The starting design was a 76-residue helical minibinder, modelled with its first and fourth helices lying against small ribosomal subunit protein eS4 from Halobacterium salinarum.

Target sequence: MTNHQKRLSVPKSWPVERKTETFTAKAGAGPHGESGVPLVVVLRDVLEYVDDTSEAQYAINTDGVLVNGDSVGDVNRPIGMFDILAFPDRDEYYRVFPDEGGRLGLTEIDADAAGSKLNKVTDKTTVSGGRTQLNFHDGSNLALDEDAYAGGDSVVVDTDTNEIVAHFQYEEGALVTAVAGQHAGDIGEIAEINVQPGSASNTVRVDDENGGFETIAEYVVVIDENFVEEDDE

Starting binder: MMSEKTEKYFERILRRLRRKAEKDEDYKKLLKIFYEARKTGDLSELEKAKEELKKKGGRKWIWAYILLQYLKYAQQ

The two are predicted to dock like this:
Amino acid sequence: MTNHQKRLSVPKSWPVERKTETFTAKAGAGPHGESGVPLVVVLRDVLEYVDDTSEAQYAINTDGVLVNGDSVGDVNRPIGMFDILAFPDRDEYYRVFPDEGGRLGLTEIDADAAGSKLNKVTDKTTVSGGRTQLNFHDGSNLALDEDAYAGGDSVVVDTDTNEIVAHFQYEEGALVTAVAGQHAGDIGEIAEINVQPGSASNTVRVDDENGGFETIAEYVVVIDENFVEEDDE
Amino acid sequence: MMSEKTEKYFERILRRLRRKAEKDEDYKKLLKIFYEARKTGDLSELEKAKEELKKKGGRKWIWAYILLQYLKYAQQ
């Protein structure tokens, strides 16, 4: 069996050159599922902070890198949209979010921003005791005693306490970014949500400084301040 | 009212904008409008500033949006 996985198994959304490198790491089970890229690929190939898997293993074993405020148990931990990578010894912090062309990019953020993770609510369910479980875009969840949130909303969660510190509703007027499709990386305000019957995706018209765009509800996320670049001129 | 953690979250945003405003006249003006809106509870000039920045092009209007969100949160 030939090793066809190296180039074909790397998602097109990642910032790695598809034609120039062979990759030996595979996305592991866990957050983001098959959409995630292994942490070792980010450390070695994107950031170039390590040379190989052994150095990556040392980095996670010594908490040289934290993901969403937590220690990492596996160099193949899948990394994806809105994850926060912290390098405390370097005083460097990054958030993962969509870049131009639908690839994921790393944006440097300050240490204060690294304590706050943006989560898109994909759905919610009732769990034991009548509590509400919010399910997030990365496959993680949060169980709450209240039912104040809806699918499409975003919540900002403190990475240390796991408490919601801000809630941004998915509604007309909301600030959104496109995370997929031909408008990935574009930011604007929802002008109109067109509810579709049945299984059809709702469409979303978004106003911006360039005349706006239209996409589907699955492709937008309500965003926070961390998607505004400091020297945005 | 906002919880202490929520207030700290939004105050971090405001601190970042103050740093930007040290070198940028659009952000200085935006902060002046924001502080007046916070004092009076009238968001209309901040909404107008957002639309004016959007017409100029670029993404500075997003900071006006964020300040509006902060005030709307604070007014609940």

On binder helix 1, T6 hydrogen-bonded to the backbone of target V165, and Y9 rested among target V156, V165 and A166. Binder R15, R16 and R19 paired with target D112, E225 and D110. Helix 3 offered K50 and K54 to target E189, while W61, I62 and Y65 of helix 4 gathered around target L175. All structures and effects on binding here were judged by computation, and none was measured. Each design was made from, and compared with, the best so far, called the incumbent.

The first design carried R12H/R16K/K54Y/I66R, and its predicted affinity was far lower. The original residues had hydrogen-bonded to target S116, formed salt bridges with target E225 and E189, and packed against E225. Disturbing so much at once may have been costly, but no reliable pose emerged to show what the replacements did.

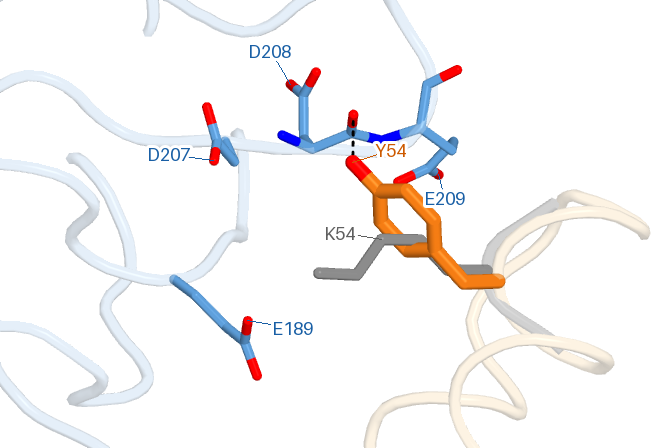
Binder edit K54Y is shown with the old side chain in gray, the new one in orange, and target E189, D207, D208 and E209 in blue. These views use one predicted model apiece and draw its polar contacts as dashes; only those that persist from model to model count as bonds in the text.

R59K/W61Y gave a far higher predicted affinity and became the incumbent. Binder K59 gave up the arginine's contacts with target G185 and I187, and Y61 kept only target L175 from the tryptophan's broad footprint. The binder shifted, bringing its K5 to target D158 and its F10 to target A166. The local losses do not explain the gain, which may have come from the new seating.

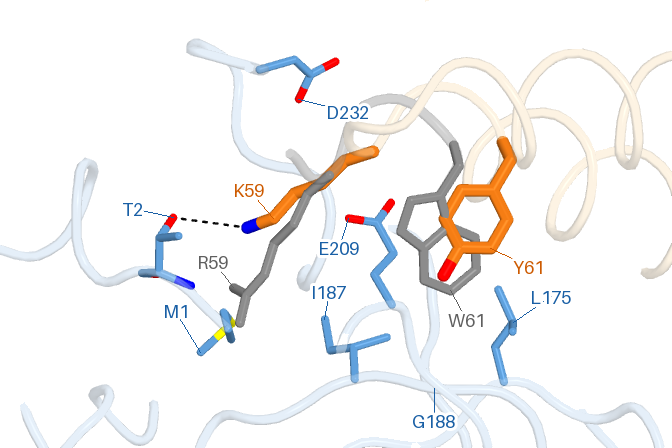
Binder edits R59K/W61Y are shown with target L175, I187, G188 and E209.

With Q69I/Y73M, predicted affinity was essentially unchanged, and the incumbent stayed. Binder I69 lay against target F168 as the glutamine had. Binder M73 still touched target A166 but lacked the tyrosine's hydrogen bond to the target backbone. New contacts elsewhere, including binder Y27 with target D231, may have offset the losses.

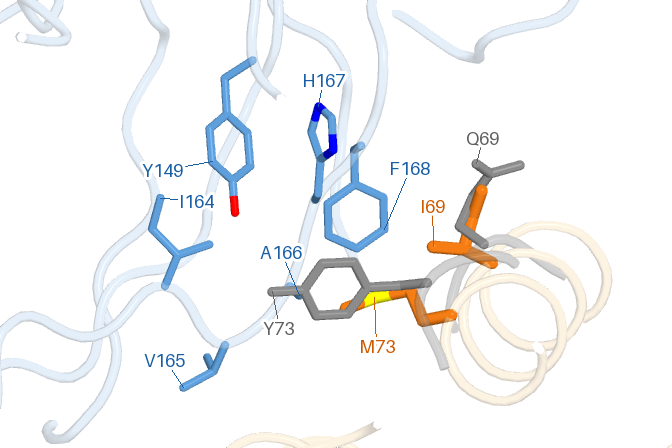
Binder edits Q69I/Y73M appear beside target I164, A166 and F168.

Predicted affinity was far lower for G58S/W63D. Binder position 58 had no lasting contact with either residue in place. At 63, aspartate replaced a large aromatic ring against target V228. A carboxylate probably suited this nonpolar residue and its acidic neighbours poorly, although losing a flexible loop glycine could also have mattered.

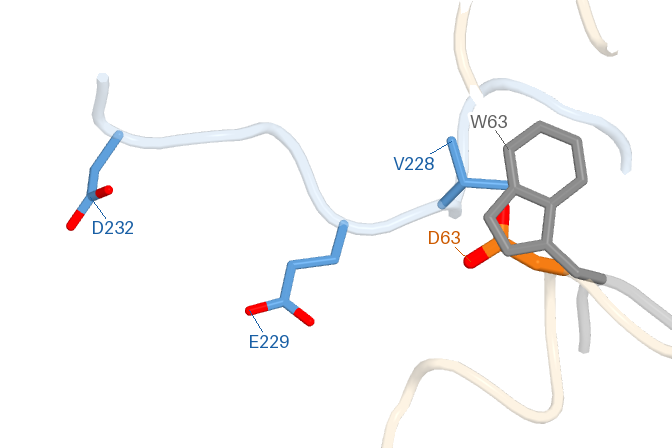
Binder edit W63D is shown near target V228, E229 and D232.

K5A/F10W/K59R/Q69R probably lowered predicted affinity and was not kept. Binder W10 and R69 both met target F168, and both new arginines hydrogen-bonded to the target backbone. Alanine at 5, however, removed the salt bridge to target D158, a loss that may have outweighed those additions.

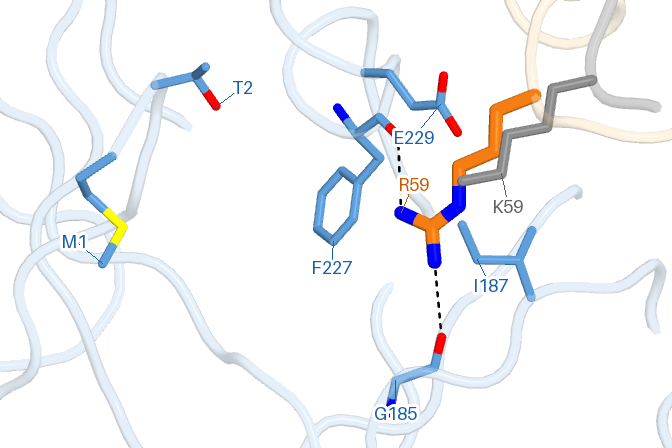
Binder edit K59R is drawn with target G185, I187 and F227.

For K20L/E47K/K59R/Y61W, predicted affinity was far lower. Binder L20 settled against target E230, while position 47 stayed out of contact. In a shifted pose, binder R59 reached target I187, E209 and D232, and the ring at 61 exchanged target L175 for E189. Binder K5 lost target D158. Reversing the earlier pair of edits may have undone its benefit, though two other edits came along.

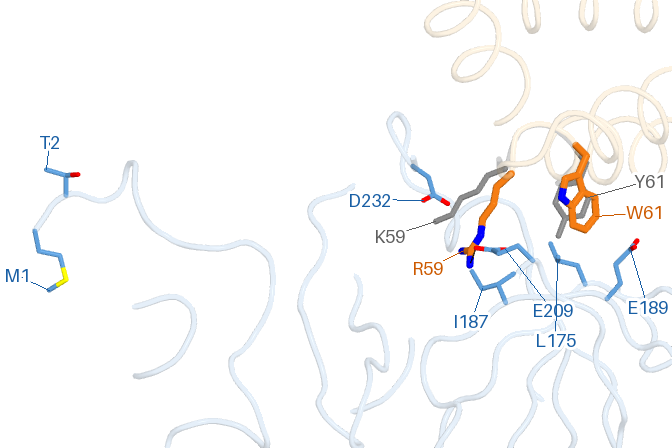
Binder edits K59R/Y61W are shown among target L175, I187, E189 and E209.

I13V/K20L/Y65A/Q69R raised predicted affinity, and all four edits passed into the new incumbent. Binder V13 kept target E225, and L20 packed against target E230, which the lysine had only grazed. Alanine at 65 surrendered the tyrosine's hold on target A174 and L175. Binder R69 stayed on target F168 and added a hydrogen bond to the backbone of target I223. The pose moved, pairing binder K5 with target E163 and binder K50 with target E189. Less bulk at 65 and longer reach at 69 may have helped, but neither was tested alone.

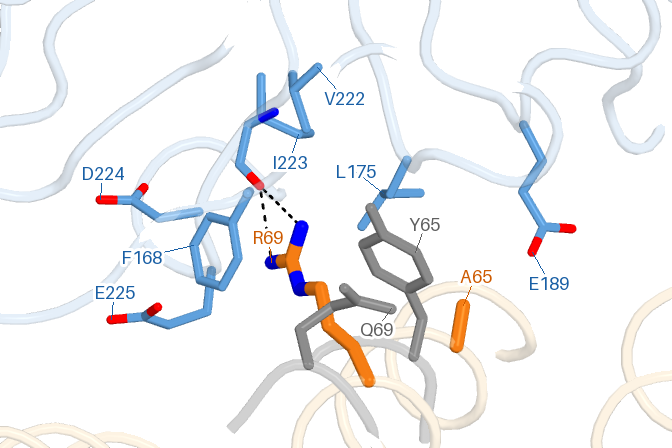
Binder edits Y65A/Q69R appear with target F168, L175, E189 and I223.

K54Y/K60H left predicted affinity far below the new incumbent's. The lysines had formed salt bridges with target E189 and E233. Binder Y54 instead lay against target D207 and D208, and H60 found no stable partner. Removing two positive charges beside so acidic a surface was a plausible cause.

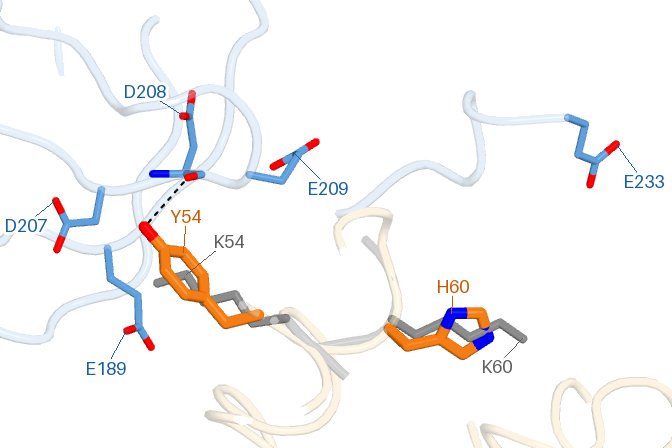
Binder edits K54Y/K60H are shown with target E189, D207, D208 and E233.

Predicted affinity was lower with T6S/R15K/Y61W/R69Q. Binder S6 and Q69 preserved the hydrogen bonds to the target backbone, and W61 covered more surface than the tyrosine. Binder K15, shorter than arginine, lost the salt bridge to target D112. That loss may have contributed, as may the departure of binder K5 from target E163.

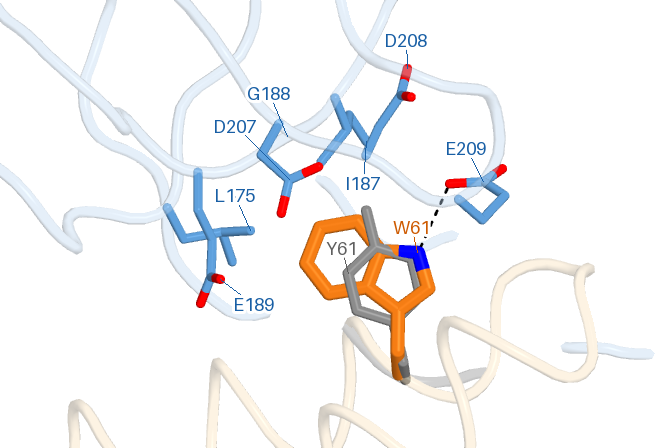
Binder edit Y61W is drawn against target L175, G188, E189 and E209.

K5F/L20F brought a large drop in predicted affinity. Binder F20 kept the contact with target E230, but F5 could not replace the lysine's salt bridge to target E163 and only brushed target V165 and D224. The pose shifted and binder Y9 left target E225, suggesting that the lysine had helped position helix 1.

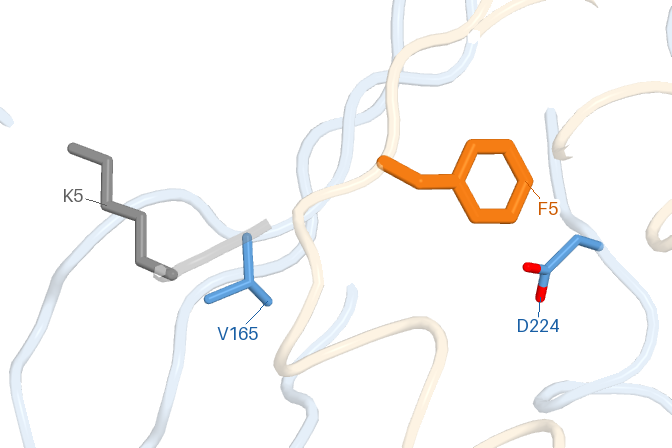
Binder edit K5F is shown near target V165 and D224, with the old binder laid onto the new pose.

With I62F/W63E, predicted affinity was far lower. Binder I62 had fitted among target L175, I187 and V228, and W63 had leaned on target E225. The new pose was too uncertain to interpret. Phenylalanine may have fitted the nonpolar patch badly, and glutamate at 63, like aspartate earlier, may have been repelled by the target's acids.

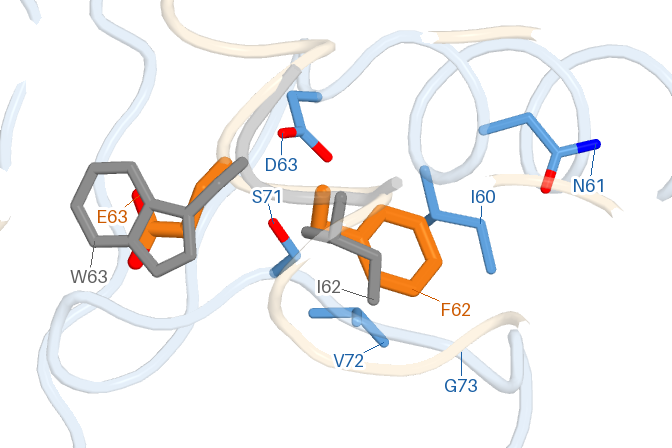
Binder edits I62F/W63E are shown with target I60, N61 and D63, with the old binder overlaid on the new pose.

K5A/E47K/I62A/Y73E also came out far lower in predicted affinity. Binder A5 lost the salt bridge to target E163, A62 left the patch around target L175, and E73 abandoned the tyrosine's contacts with target A166, H167 and F168. Binder position 47 remained unengaged. Several anchors went together and the pose moved, so no single edit could be blamed.

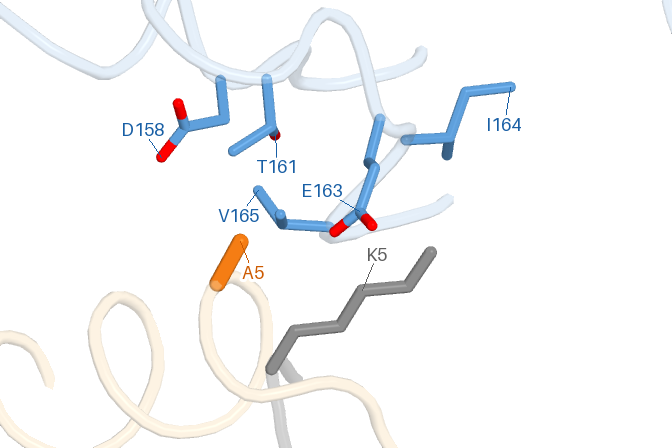
Binder edit K5A appears beside target D158, E163 and V165.

Predicted affinity fell a long way with K5M/R15N/K59E/I66N. The salt bridges from the edited positions to target E163, D112 and E209 disappeared, and binder N66 lost the isoleucine's contact with target L175. In the shifted pose, binder E59 sat close to target E230 and D231, so repulsion probably compounded the lost attraction.

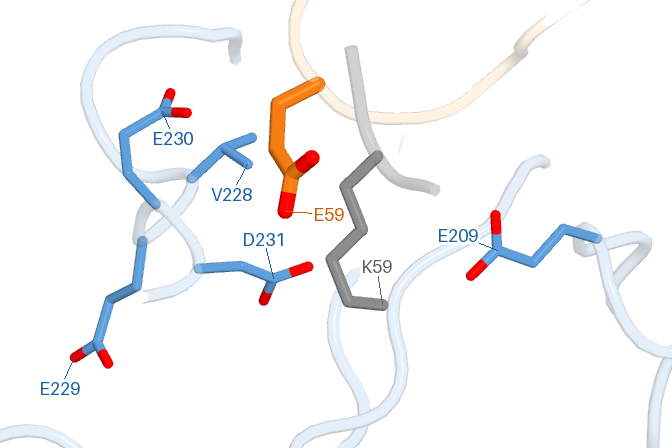
Binder edit K59E is shown with target E209, V228, E230 and D231.

G57R/K59R made predicted affinity far lower. Binder R57 gained a salt bridge to target E189, while position 59 switched from target E209 to E225. The binder moved, and its T6 lost the backbone of target V165. Added positive charge was apparently not enough, perhaps because the loop needed the conformational freedom of glycine.

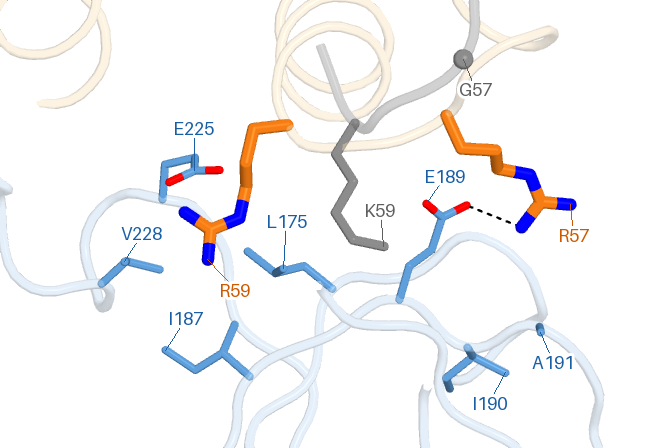
Binder edits G57R/K59R are drawn with target E189 and E225, with the old binder superimposed on the new pose.

For K5M/T6W, predicted affinity was much lower. Binder M5 still lay against target E163 and V165 but had no charge to pair with the glutamate. Binder W6 reached target A166 and F168 at the expense of the threonine's hydrogen bond to target V165. Nonpolar contact seemed a poor substitute for these polar links.

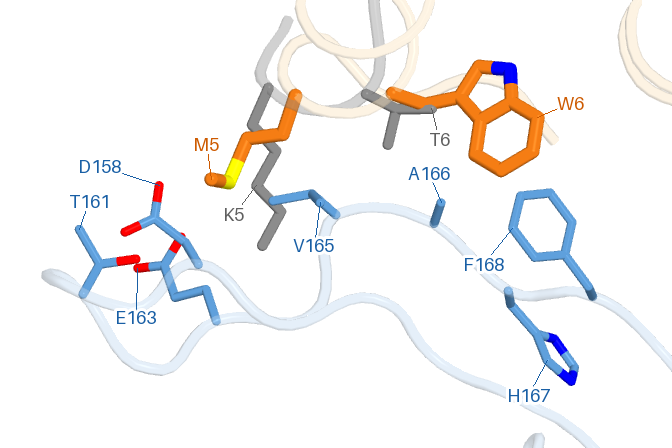
Binder edits K5M/T6W appear with target E163, V165, A166 and F168.

K5F/T6S likewise gave a far lower predicted affinity. Binder S6 stayed on target V165, bonding through its own backbone, while F5 left target E163 for F168. Because the edit at 6 was mild, the missing lysine was a reasonable suspect, although serine had also appeared in an earlier losing design.

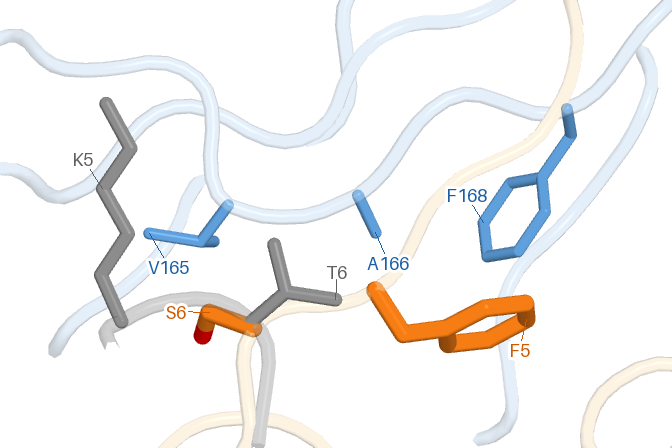
Binder edits K5F/T6S are shown by target V165, A166 and F168, with the old binder laid onto the new pose.

Y35E/K59R/Y61W/A65V lowered predicted affinity slightly. Binder position 35 stayed off the interface. Binder R59 added target G185, I187 and E229, W61 spread onto target L175 and E189, and V65 touched those same two residues. These richer contacts did not explain the decline, though helix 1 lost some packing against target E163 and E225.

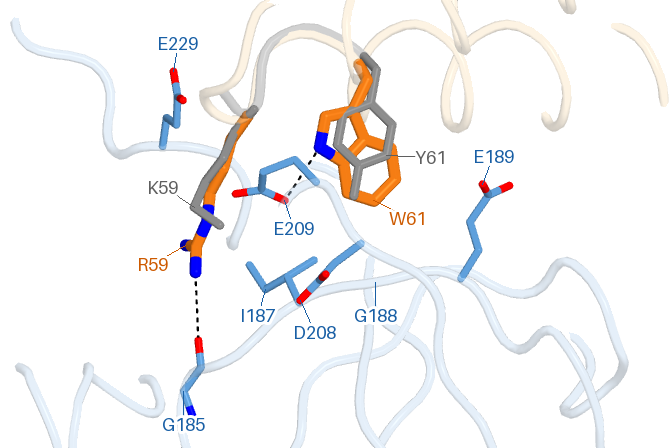
Binder edits K59R/Y61W are drawn among target G185, I187, E189, E209 and E229.

Y35E/Y61W raised predicted affinity slightly and became the incumbent. Binder E35, like the tyrosine before it, had no lasting target contact. Binder W61 kept the hydrogen bond to target E209 and extended its larger ring over target L175, G188, E189 and D208. That coverage may have helped in this setting, though it was not separated from Y35E. Comparison with the previous design showed that K59R/A65V, as a pair, had been a burden.

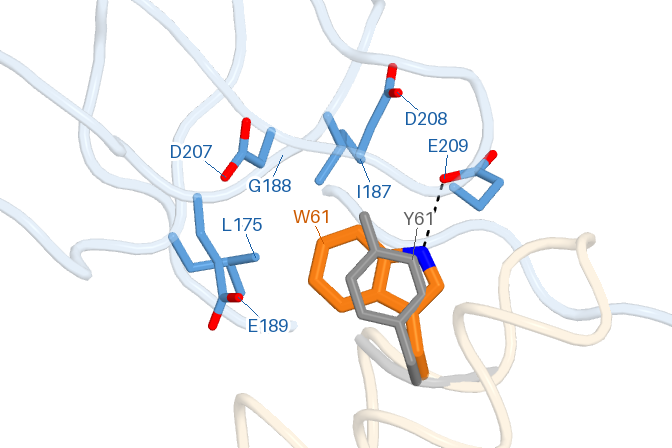
Binder edit Y61W is shown with target L175, G188, E189, D208 and E209.

With V13I/R69Q, predicted affinity was lower. Binder I13 still touched target E225, and Q69 retained target F168 and the backbone of I223, so the local contacts offered no explanation. Elsewhere, binder K5 traded its salt bridge with target E163 for one with D158, and binder Y9 lost target E225, hinting at an indirect effect on helix 1.

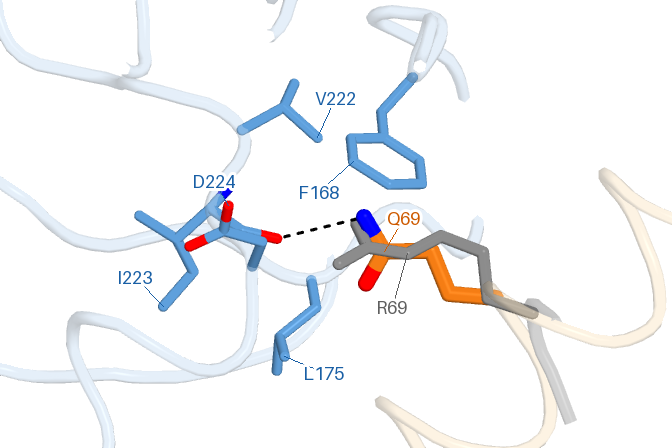
Binder edit R69Q appears beside target F168 and I223.

The best design overall was the one produced by Y35E/Y61W, with a confidently modelled interface and a predicted affinity far above the start. It carried I13V/K20L/Y35E/R59K/Y65A/Q69R, position 61 having returned to its original tryptophan.

Final binder: MMSEKTEKYFERVLRRLRRLAEKDEDYKKLLKIFEEARKTGDLSELEKAKEELKKKGGKKWIWAAILLRYLKYAQQ

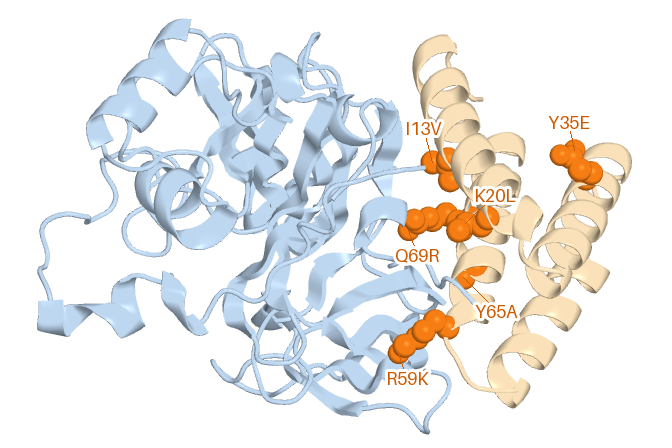
The final complex is shown with the target in pale blue, the binder in pale orange, and side chains that differ from the start as orange spheres.

The predictions favored a binder that covered the target's nonpolar patches and met the surrounding acids with well-placed positive charges. Since edits always came in groups, the preferences at single positions remain inferences. On helix 1, they pointed to lysine at 5 for target E163, threonine at 6 for the backbone of target V165, and arginine at 15 for target D112. Binder Y9, never edited, packed between these anchors. On helix 3, lysines at 50 and 54 paired with target E189.

On helix 4, the favored arrangement had isoleucines at 62 and 66 against target L175, tryptophan at 63, a small residue at 65, and arginine at 69 against target F168 and I223. Position 61 accepted tyrosine or tryptophan depending on the accompanying edits, and 73 tolerated methionine in place of tyrosine. Lysine was preferred at 59, even where arginine made more contacts. The predictions went against designs that removed the charge at binder 5 or 54, put acids at 59, 63 or 73, resized I62, or replaced the loop glycines at 57 and 58.